# An antibody on a STAS/SEC14 domain protein, change by change

What makes an antibody Fv suit this target, a STAS/SEC14 domain-containing protein from *Adhaeribacter*? We begin with the two sequences.

Target: MILPETPDFFQIAYDTQTQIAELHWDRYTGSETFRDNYRMLAQFMKSHHLNCALINVRERGEVPYSDQAWLCQEVFPELITQTRKTVKLAYVINEIHFYALQSESPSGQMETYGDLLKMRFFLDEAAARQWLKAI

Starting design, heavy chain (HC) then light chain (LC): VH: EVQLVESGGGLVQPGGSLRLSCAASGLFFGINIERWVRQAPGKGLEWVSLIEDNGKTYYADSVKGRFIISRHNSKNILYLQMNSLRAEDTAVYFCARFDVFEMRRVWGQGTAVTVSA VL: DIQLTQSPSFLSASVGDRVTITCRASQGIGNYLAWYQQKPGRAPKLLIYAADYLESGVPSRFSGSGSGTVFTLTISSLQPEDFATYYCQQKYEFPLTFGQGTKLEIK

Predicted complex (target, then binder):
Amino acid sequence: MILPETPDFFQIAYDTQTQIAELHWDRYTGSETFRDNYRMLAQFMKSHHLNCALINVRERGEVPYSDQAWLCQEVFPELITQTRKTVKLAYVINEIHFYALQSESPSGQMETYGDLLKMRFFLDEAAARQWLKAI
Amino acid sequence: EVQLVESGGGLVQPGGSLRLSCAASGLFFGINIERWVRQAPGKGLEWVSLIEDNGKTYYADSVKGRFIISRHNSKNILYLQMNSLRAEDTAVYFCARFDVFEMRRVWGQGTAVTVSA
Amino acid sequence: DIQLTQSPSFLSASVGDRVTITCRASQGIGNYLAWYQQKPGRAPKLLIYAADYLESGVPSRFSGSGSGTVFTLTISSLQPEDFATYYCQQKYEFPLTFGQGTKLEIK
Repeated sequence: MILPETPDFFQIAYDTQTQIAELHWDRYTGSETFRDNYRMLAQFMKSHHLNCALINVRERGEVPYSDQAWLCQEVFPELITQTRKTVKLAYVINEIHFYALQSESPSGQMETYGDLLKMRFFLDEAAARQWLKAI
Repeated sequence: EVQLVESGGGLVQPGGSLRLSCAASGLFFGINIERWVRQAPGKGLEWVSLIEDNGKTYYADSVKGRFIISRHNSKNILYLQMNSLRAEDTAVYFCARFDVFEMRRVWGQGTAVTVSA
Repeated sequence: DIQLTQSPSFLSASVGDRVTITCRASQGIGNYLAWYQQKPGRAPKLLIYAADYLESGVPSRFSGSGSGTVFTLTISSLQPEDFATYYCQQKYEFPLTFGQGTKLEIK
């Protein structure tokens, strides 16, 4: 497992056997840090040739819309262009967020940027890892 | 703050067509799930159609094959193409959007469609 | 298609009353049930999702319960602004059907 140096509330690692980047993010500390953290994730995935990430934000809290828009406009396209494989992002979220999504999207899985990026939301990391390992 | 505004309603003869639009007053840059719900005069709510961010669509049996939900490439405008209209399609049509990351739900105020000879 | 039957269809109550509206599904739908409030001439407003989760900004006097085939919406202390029509909607399978509605009037 290789870890870059990060604050205690934001940690990135990867498992060399599964080839999954695993990100733990325990709080939101402002827009500049939010964007730096996602750029660090993108660079980490590029450097290790990864196309799969588990993003645990169960404890992070709310993020301003402008940061969410930036993520969709800047980070996701970068992840797509830095690999030939489909990008898979498994978000681990709290129950309130999960059931709000369930109420709006009965199909459960989202594909965006055509089928170049797949995203799915989970209550726990074990289910998220299982989905990421599937072809 | 984002608002949704429906347009394109009006009076049309049976067998005719209309295209409803639902325009966002701000820019949405997130991942969205969008839908149409209708309400006939003096009646309850009826789900009509839904489109997921990846473009997958779903329809009520009463409109399947006649109505087409779609959106502009910019994702700022949701459409409902209504073909082969019938008197029972007379209703106020509401659009709604859910932003996946913000968990924000936004509704329009509706546009009226009347199908009458 | 899954049919939802609300009871009562019409309810008259006083400010301060505890009121309960029931929604019965024609088959099991787990917790895939939402409740909406609609005032005349306005768009519906979501109150409850996933049977018992309160939507942000909705007053805590509203609560939901139930699973499977029978669900309830409860208003613990009725306020004047709660005069409206209430709908349940199932999210279990397409088409995403609504109940017929319950009109709540204040005595």

Residues are numbered sequentially along each chain. The structures here are computed, not measured, and so is every verdict on binding, which rests on how convincing a modelled interface looks.

Where does the antibody sit? Its modelled site joins helices (target Tyr65 to Phe76, and Glu95 to Glu104), strands (including Met110, Met119 and Phe121) and the loop at Ser105 to Ser107. It offers greasy patches, polar groups and the acid Glu104. HC loops cover most of it, while the LC lies along target residues 95 to 106.

## LC K91H

Can you tell me whether LC K91H, in CDR-L3, is better, worse or the same as the current lead for binding the target? Better, by prediction, so His91 is carried forward. Lys91 uses its side chain to hydrogen-bond target Ser103, including that residue's backbone. His91 still packs on Ser103, and its own backbone now bonds to target Gln102. Nearby, HC Arg105 gains a hydrogen bond to Ser103. Perhaps a compact ring suits this spot better than a long, charged chain.

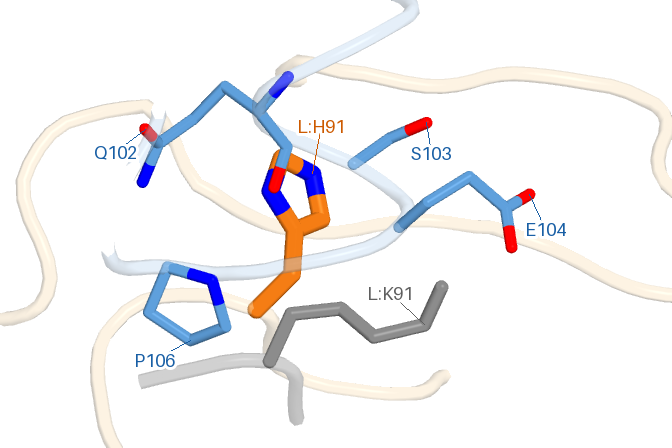
LC K91H beside the target's Gln102, Ser103, Glu104 and Pro106, with the old side chain gray, the new one orange and target residues blue. These views use one predicted model apiece and draw its polar contacts as dashes; a bond that most other predictions lack is treated as absent in the text.

## LC E93S

Would you expect LC E93S, also in CDR-L3, to help this binder engage the target? No, predicted engagement seems unaffected, and the current lead stays. Glu93 only grazes target Pro106, and Ser93 does the same. With so little contact to begin with, there is probably little to lose.

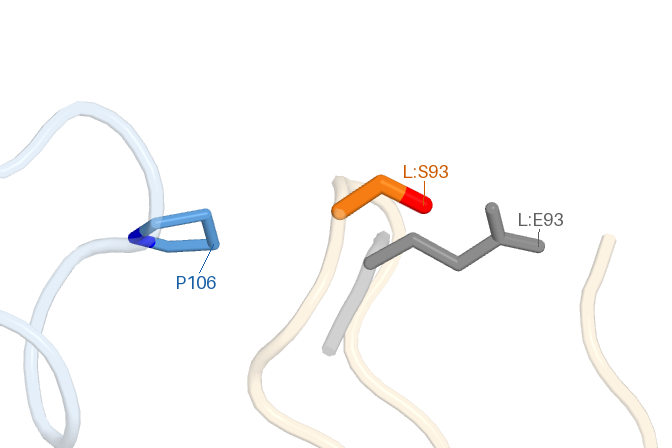
LC E93S beside the target's Pro106.

## HC E52V/R105K and LC N31G

Does this trio, in CDR-H2, CDR-H3 and CDR-L1, render the binder less effective at binding the target? Yes, far less effective by prediction, and the current lead stands. Glu52 gives up hydrogen bonds to target Ser105 and Ser107, leaving Val52 a slight touch on Ser105. Lys105 keeps the salt bridge to target Glu104 but loses Arg105's hydrogen bonds to Ser103 and the backbone of Ala100. LC residue 31 has little contact either way. Lost polar bonding is a plausible cause, though this step cannot divide the blame.

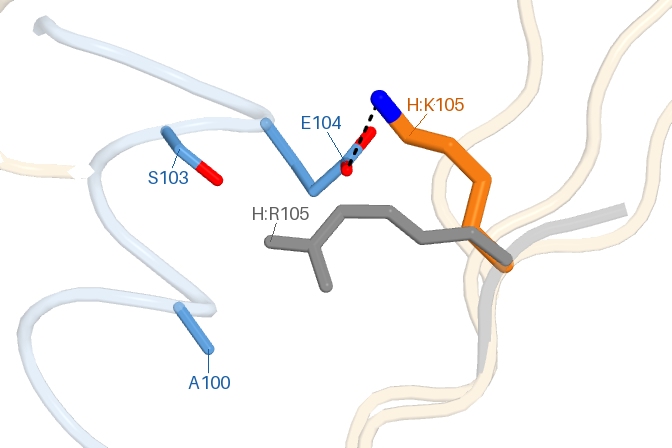
HC R105K beside the target's Ala100, Ser103 and Glu104.

## LC Y49H/F94Y/L96F

After these three LC changes, is the binder predicted to bind the target more or less avidly? Much less avidly, the model suggests, so none is kept. Tyr49, a framework residue beside CDR-L2, hydrogen-bonds the backbone of target Ile96 and packs on Tyr99, Ala100 and Ser103. In CDR-L3, Phe94 rests on target Ser105 and Pro106, and Leu96 on Pro106. The new trio yields no placement reliable enough to read, so the contacts cannot say which change does the harm.

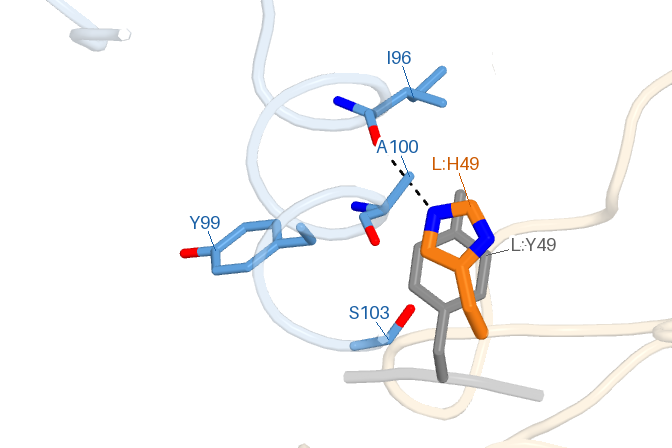
LC Y49H beside the target's Ile96, Tyr99, Ala100 and Ser103.

## HC E52H/F101Q/R104I

Is this HC variant expected to keep, gain or lose binding to the target? It is likely to lose binding, so the current lead remains. Phe101, in CDR-H3, fills a largely greasy pocket formed by target Gln68, Cys72, Phe76, Met119 and Phe121; Gln101 keeps only Gln68. His52 retains the hydrogen bond to Ser105 but not the one to Ser107, and residue 104 has no lasting contact before or after. A polar side chain in a greasy pocket is the likeliest culprit, though the changes come together.

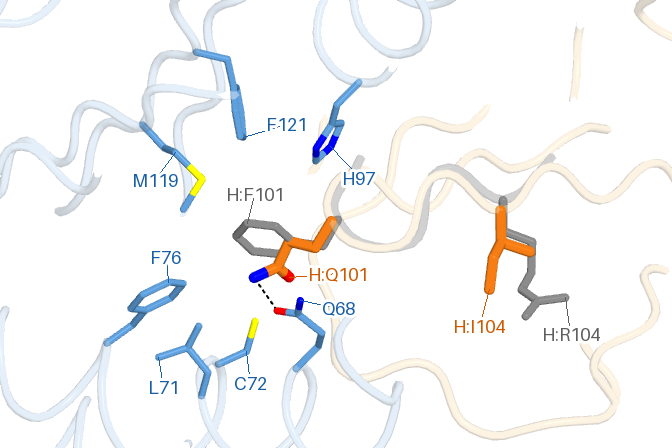
HC F101Q and R104I beside the target's Gln68, Leu71, Cys72, Phe76, His97, Met119 and Phe121.

## HC F98Y/E102V

Is this CDR-H3 pair better, worse or the same as the current lead for binding the target? About the same, by prediction, and the lead is unchanged. Tyr98 keeps Phe98's packing on target Leu101 and Glu104 but drops Ala100. Val102 keeps Glu102's contact with Tyr65 and adds Gln68. Tyrosine is still a large aromatic, which may be why position 98 tolerates it.

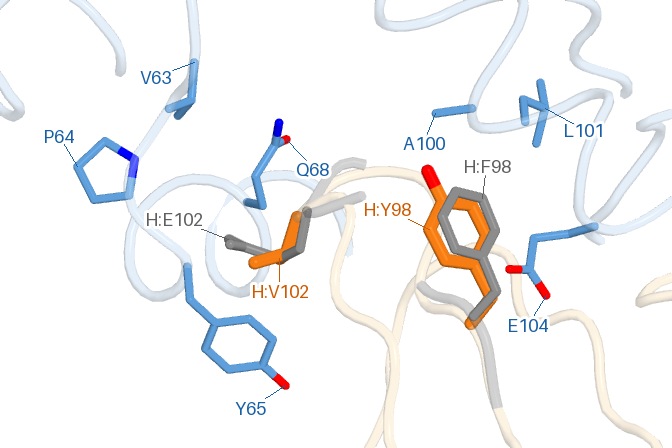
HC F98Y and E102V beside the target's Val63, Pro64, Tyr65, Gln68, Ala100, Leu101 and Glu104.

## HC F29S

Would HC F29S, in CDR-H1, help the binder engage the target? Predicted engagement again seems unaffected, and Phe29 stays. Phe29 packs on target Ala69, whereas the smaller Ser29 only brushes Tyr65, Gln68 and Ala69. HC Leu27 picks up packing on Tyr65, which may make up for the loss.

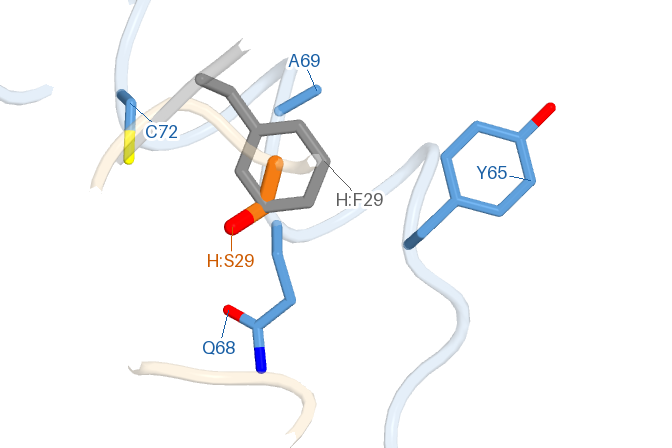
HC F29S beside the target's Tyr65, Gln68, Ala69 and Cys72.

## HC R105S

Now one change alone in CDR-H3: does HC R105S render the binder less effective at binding the target? Yes, and by a large margin in the prediction, so Arg105 stays. It forms a salt bridge with target Glu104 and hydrogen bonds to Ser103 and the backbone of Ala100. Serine is short and uncharged, so it cannot replace that salt bridge, which may explain the drop. The model finds no dependable placement for it.

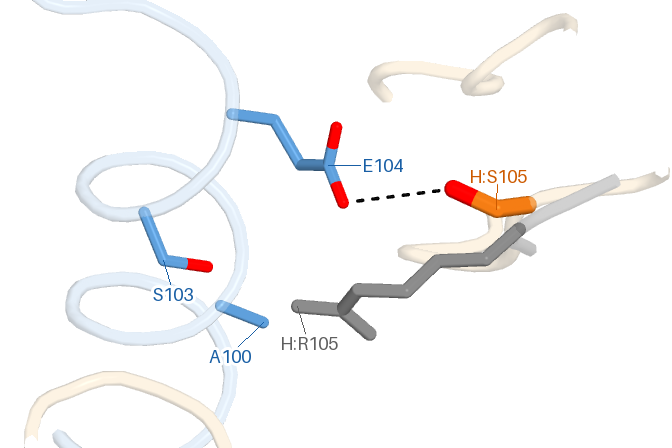
HC R105S beside the target's Ala100, Ser103 and Glu104.

## HC I33G/L50K and LC H91I

After these changes in CDR-H1, CDR-H2 and CDR-L3, is the binder predicted to bind the target more or less avidly? Far less avidly, it seems, and all three are dropped. HC Ile33 packs on target Glu104 and Met110, Leu50 lightly touches Glu104, and LC His91 packs on Ser103 while its backbone bonds to Gln102. No trustworthy pose emerges for the replacements. Glycine has no side chain to fill Ile33's place, but the step cannot separate that loss from the others.

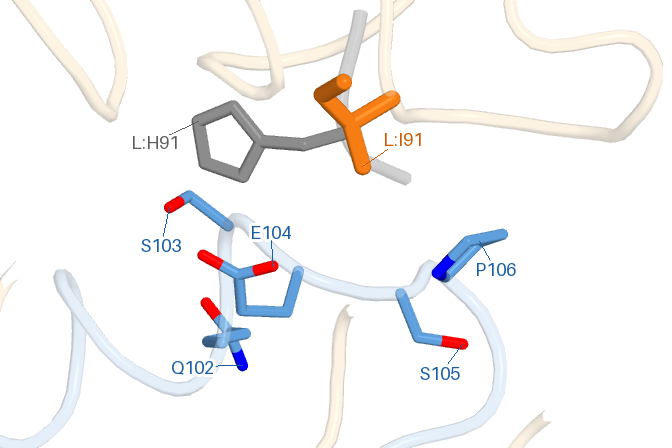
LC H91I beside the target's Gln102, Ser103, Glu104, Ser105 and Pro106.

## HC I31T and LC Y53H

Is this pair, in CDR-H1 and CDR-L2, expected to keep, gain or lose binding to the target? It is likely to lose a great deal, so the current lead holds. HC Ile31 packs on target Met110, Thr112 and Met119; Thr31 keeps Met110 and hydrogen-bonds Thr112, but loses Met119. LC His53 keeps Ile96 and loses Tyr99, while LC His91 loses its backbone bond to Gln102. These modest losses do not fully explain so large a drop.

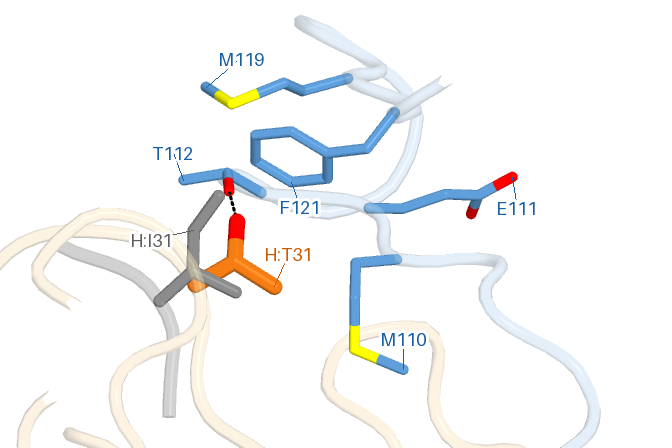
HC I31T beside the target's Met110, Glu111, Thr112, Met119 and Phe121.

## HC V100D and LC Y49W/A50M

Is this trio better, worse or the same as the current lead for binding the target? Far worse, by prediction, and nothing is adopted. In CDR-H3, Asp100 keeps its backbone bond to target His97 and its packing on Leu101, but loses Phe121. LC Trp49 packs widely, yet lacks Tyr49's hydrogen bond to the backbone of Ile96. LC Met50, in CDR-L2, even adds Ser103 to its contact with Tyr99. A charge placed among greasy neighbours may be part of the trouble.

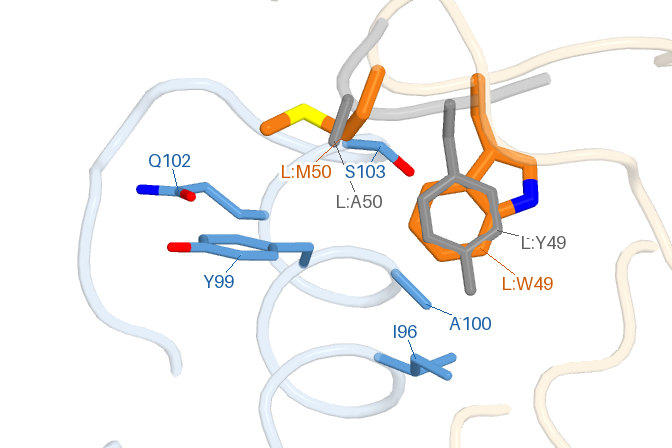
LC Y49W and A50M beside the target's Ile96, Tyr99, Ala100, Gln102 and Ser103.

## HC F28H/E102V and LC Y92K

Would you expect these changes, in CDR-H1, CDR-H3 and CDR-L3, to help the binder engage the target? Neither help nor harm is predicted, and the lead stays put. HC Phe28 has no steady contact, and His28 only skims target Tyr65 and Gln73. Val102 again packs on Tyr65 and Gln68. LC residue 92 stays at the margin, near Pro106. Changes at such lightly used positions plausibly cost little.

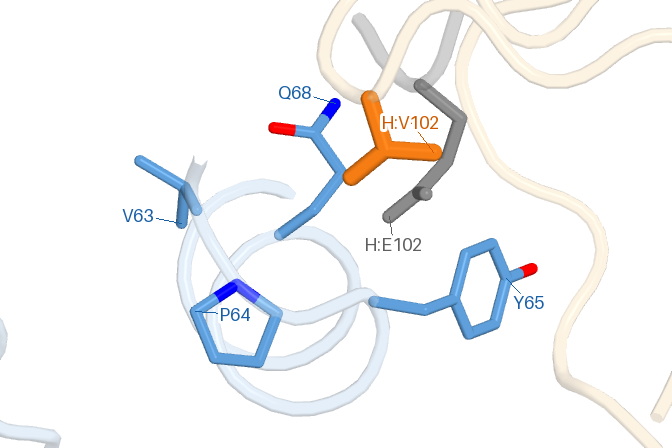
HC E102V beside the target's Val63, Pro64, Tyr65 and Gln68.

## HC F101L and LC E93S/F94W

Does this trio, in CDR-H3 and CDR-L3, render the binder less effective at binding the target? No, more effective by prediction, and all three changes are carried forward. HC Leu101 stays in the greasy pocket, trading target Cys72 for Tyr91. LC Trp94 packs on Ser103, Glu104, Ser105 and Pro106, and its backbone pairs with that of Gln102. LC Ser93 still makes only light contact. Tryptophan's broad surface may account for the added packing, but the gain belongs to the set.

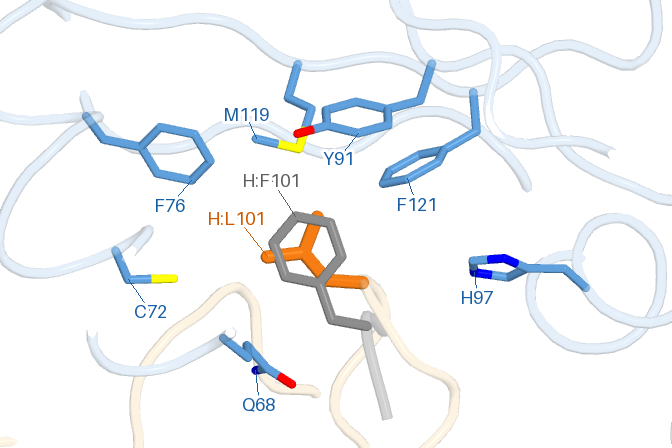
HC F101L beside the target's Gln68, Cys72, Phe76, Tyr91, His97, Met119 and Phe121.

## HC M103N and LC S93L

After this pair, in CDR-H3 and CDR-L3, is the binder predicted to bind the target more or less avidly? More avidly, the model suggests, so both changes join the lead. HC Met103 packs on target Ile96 and His97, and Asn103 keeps only His97. LC Leu93, like Ser93, barely meets Gln102 and Ser103. Elsewhere, HC Glu102 gains a hydrogen bond to the backbone of Val63. The direct contacts at the changed positions do not explain the gain.

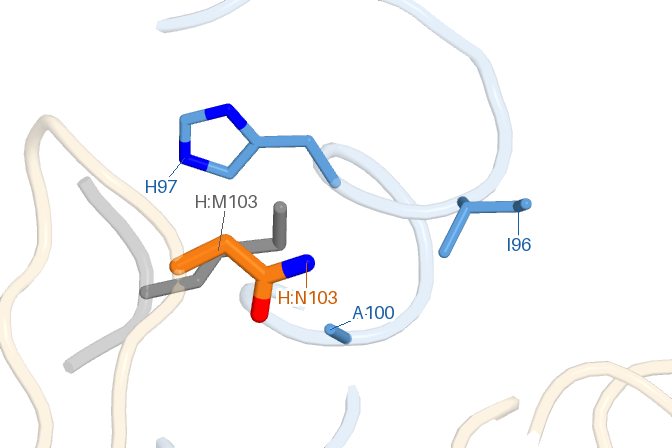
HC M103N beside the target's Ile96, His97 and Ala100.

## The design that results

The last lead is the best overall, and it is predicted to bind far better than the starting design.

Final design, HC then LC: VH: EVQLVESGGGLVQPGGSLRLSCAASGLFFGINIERWVRQAPGKGLEWVSLIEDNGKTYYADSVKGRFIISRHNSKNILYLQMNSLRAEDTAVYFCARFDVLENRRVWGQGTAVTVSA VL: DIQLTQSPSFLSASVGDRVTITCRASQGIGNYLAWYQQKPGRAPKLLIYAADYLESGVPSRFSGSGSGTVFTLTISSLQPEDFATYYCQQHYLWPLTFGQGTKLEIK

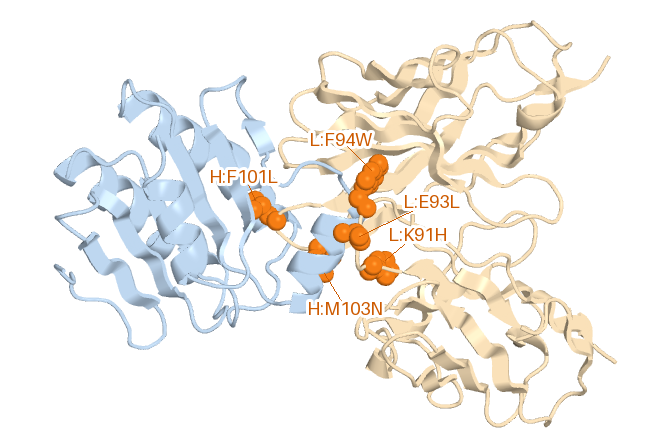
The whole final complex, target pale blue and binder pale orange, with side chains that differ from the start as orange spheres.

## What this target wants from a binder

What do the predictions favor? First, arginine at HC 105, facing target Glu104: serine alone is predicted to be very costly, and lysine appears only in a set that fares far worse. Next, a greasy side chain at HC 101, where phenylalanine and leucine both serve and glutamine belongs to a weaker set. HC 98 appears to accept either phenylalanine or tyrosine.

Other lessons are more tentative, because changes came together. It seems prudent to keep greasy residues at HC 31, 33 and 100, glutamate at HC 52 and tyrosine at LC 49. Tryptophan at LC 94 arrives with a predicted gain. Histidine at LC 91 rests on firmer ground, since it is predicted to improve on lysine by itself.

Where is there freedom? HC 29 and LC 93 seem to tolerate change. HC 102 accepts valine in two neutral sets, although Glu102 in the final model forms a salt bridge with target Arg60. Above all, the predictions favor keeping the positive charge that faces Glu104, and being wary of polar or charged side chains in the greasy pocket.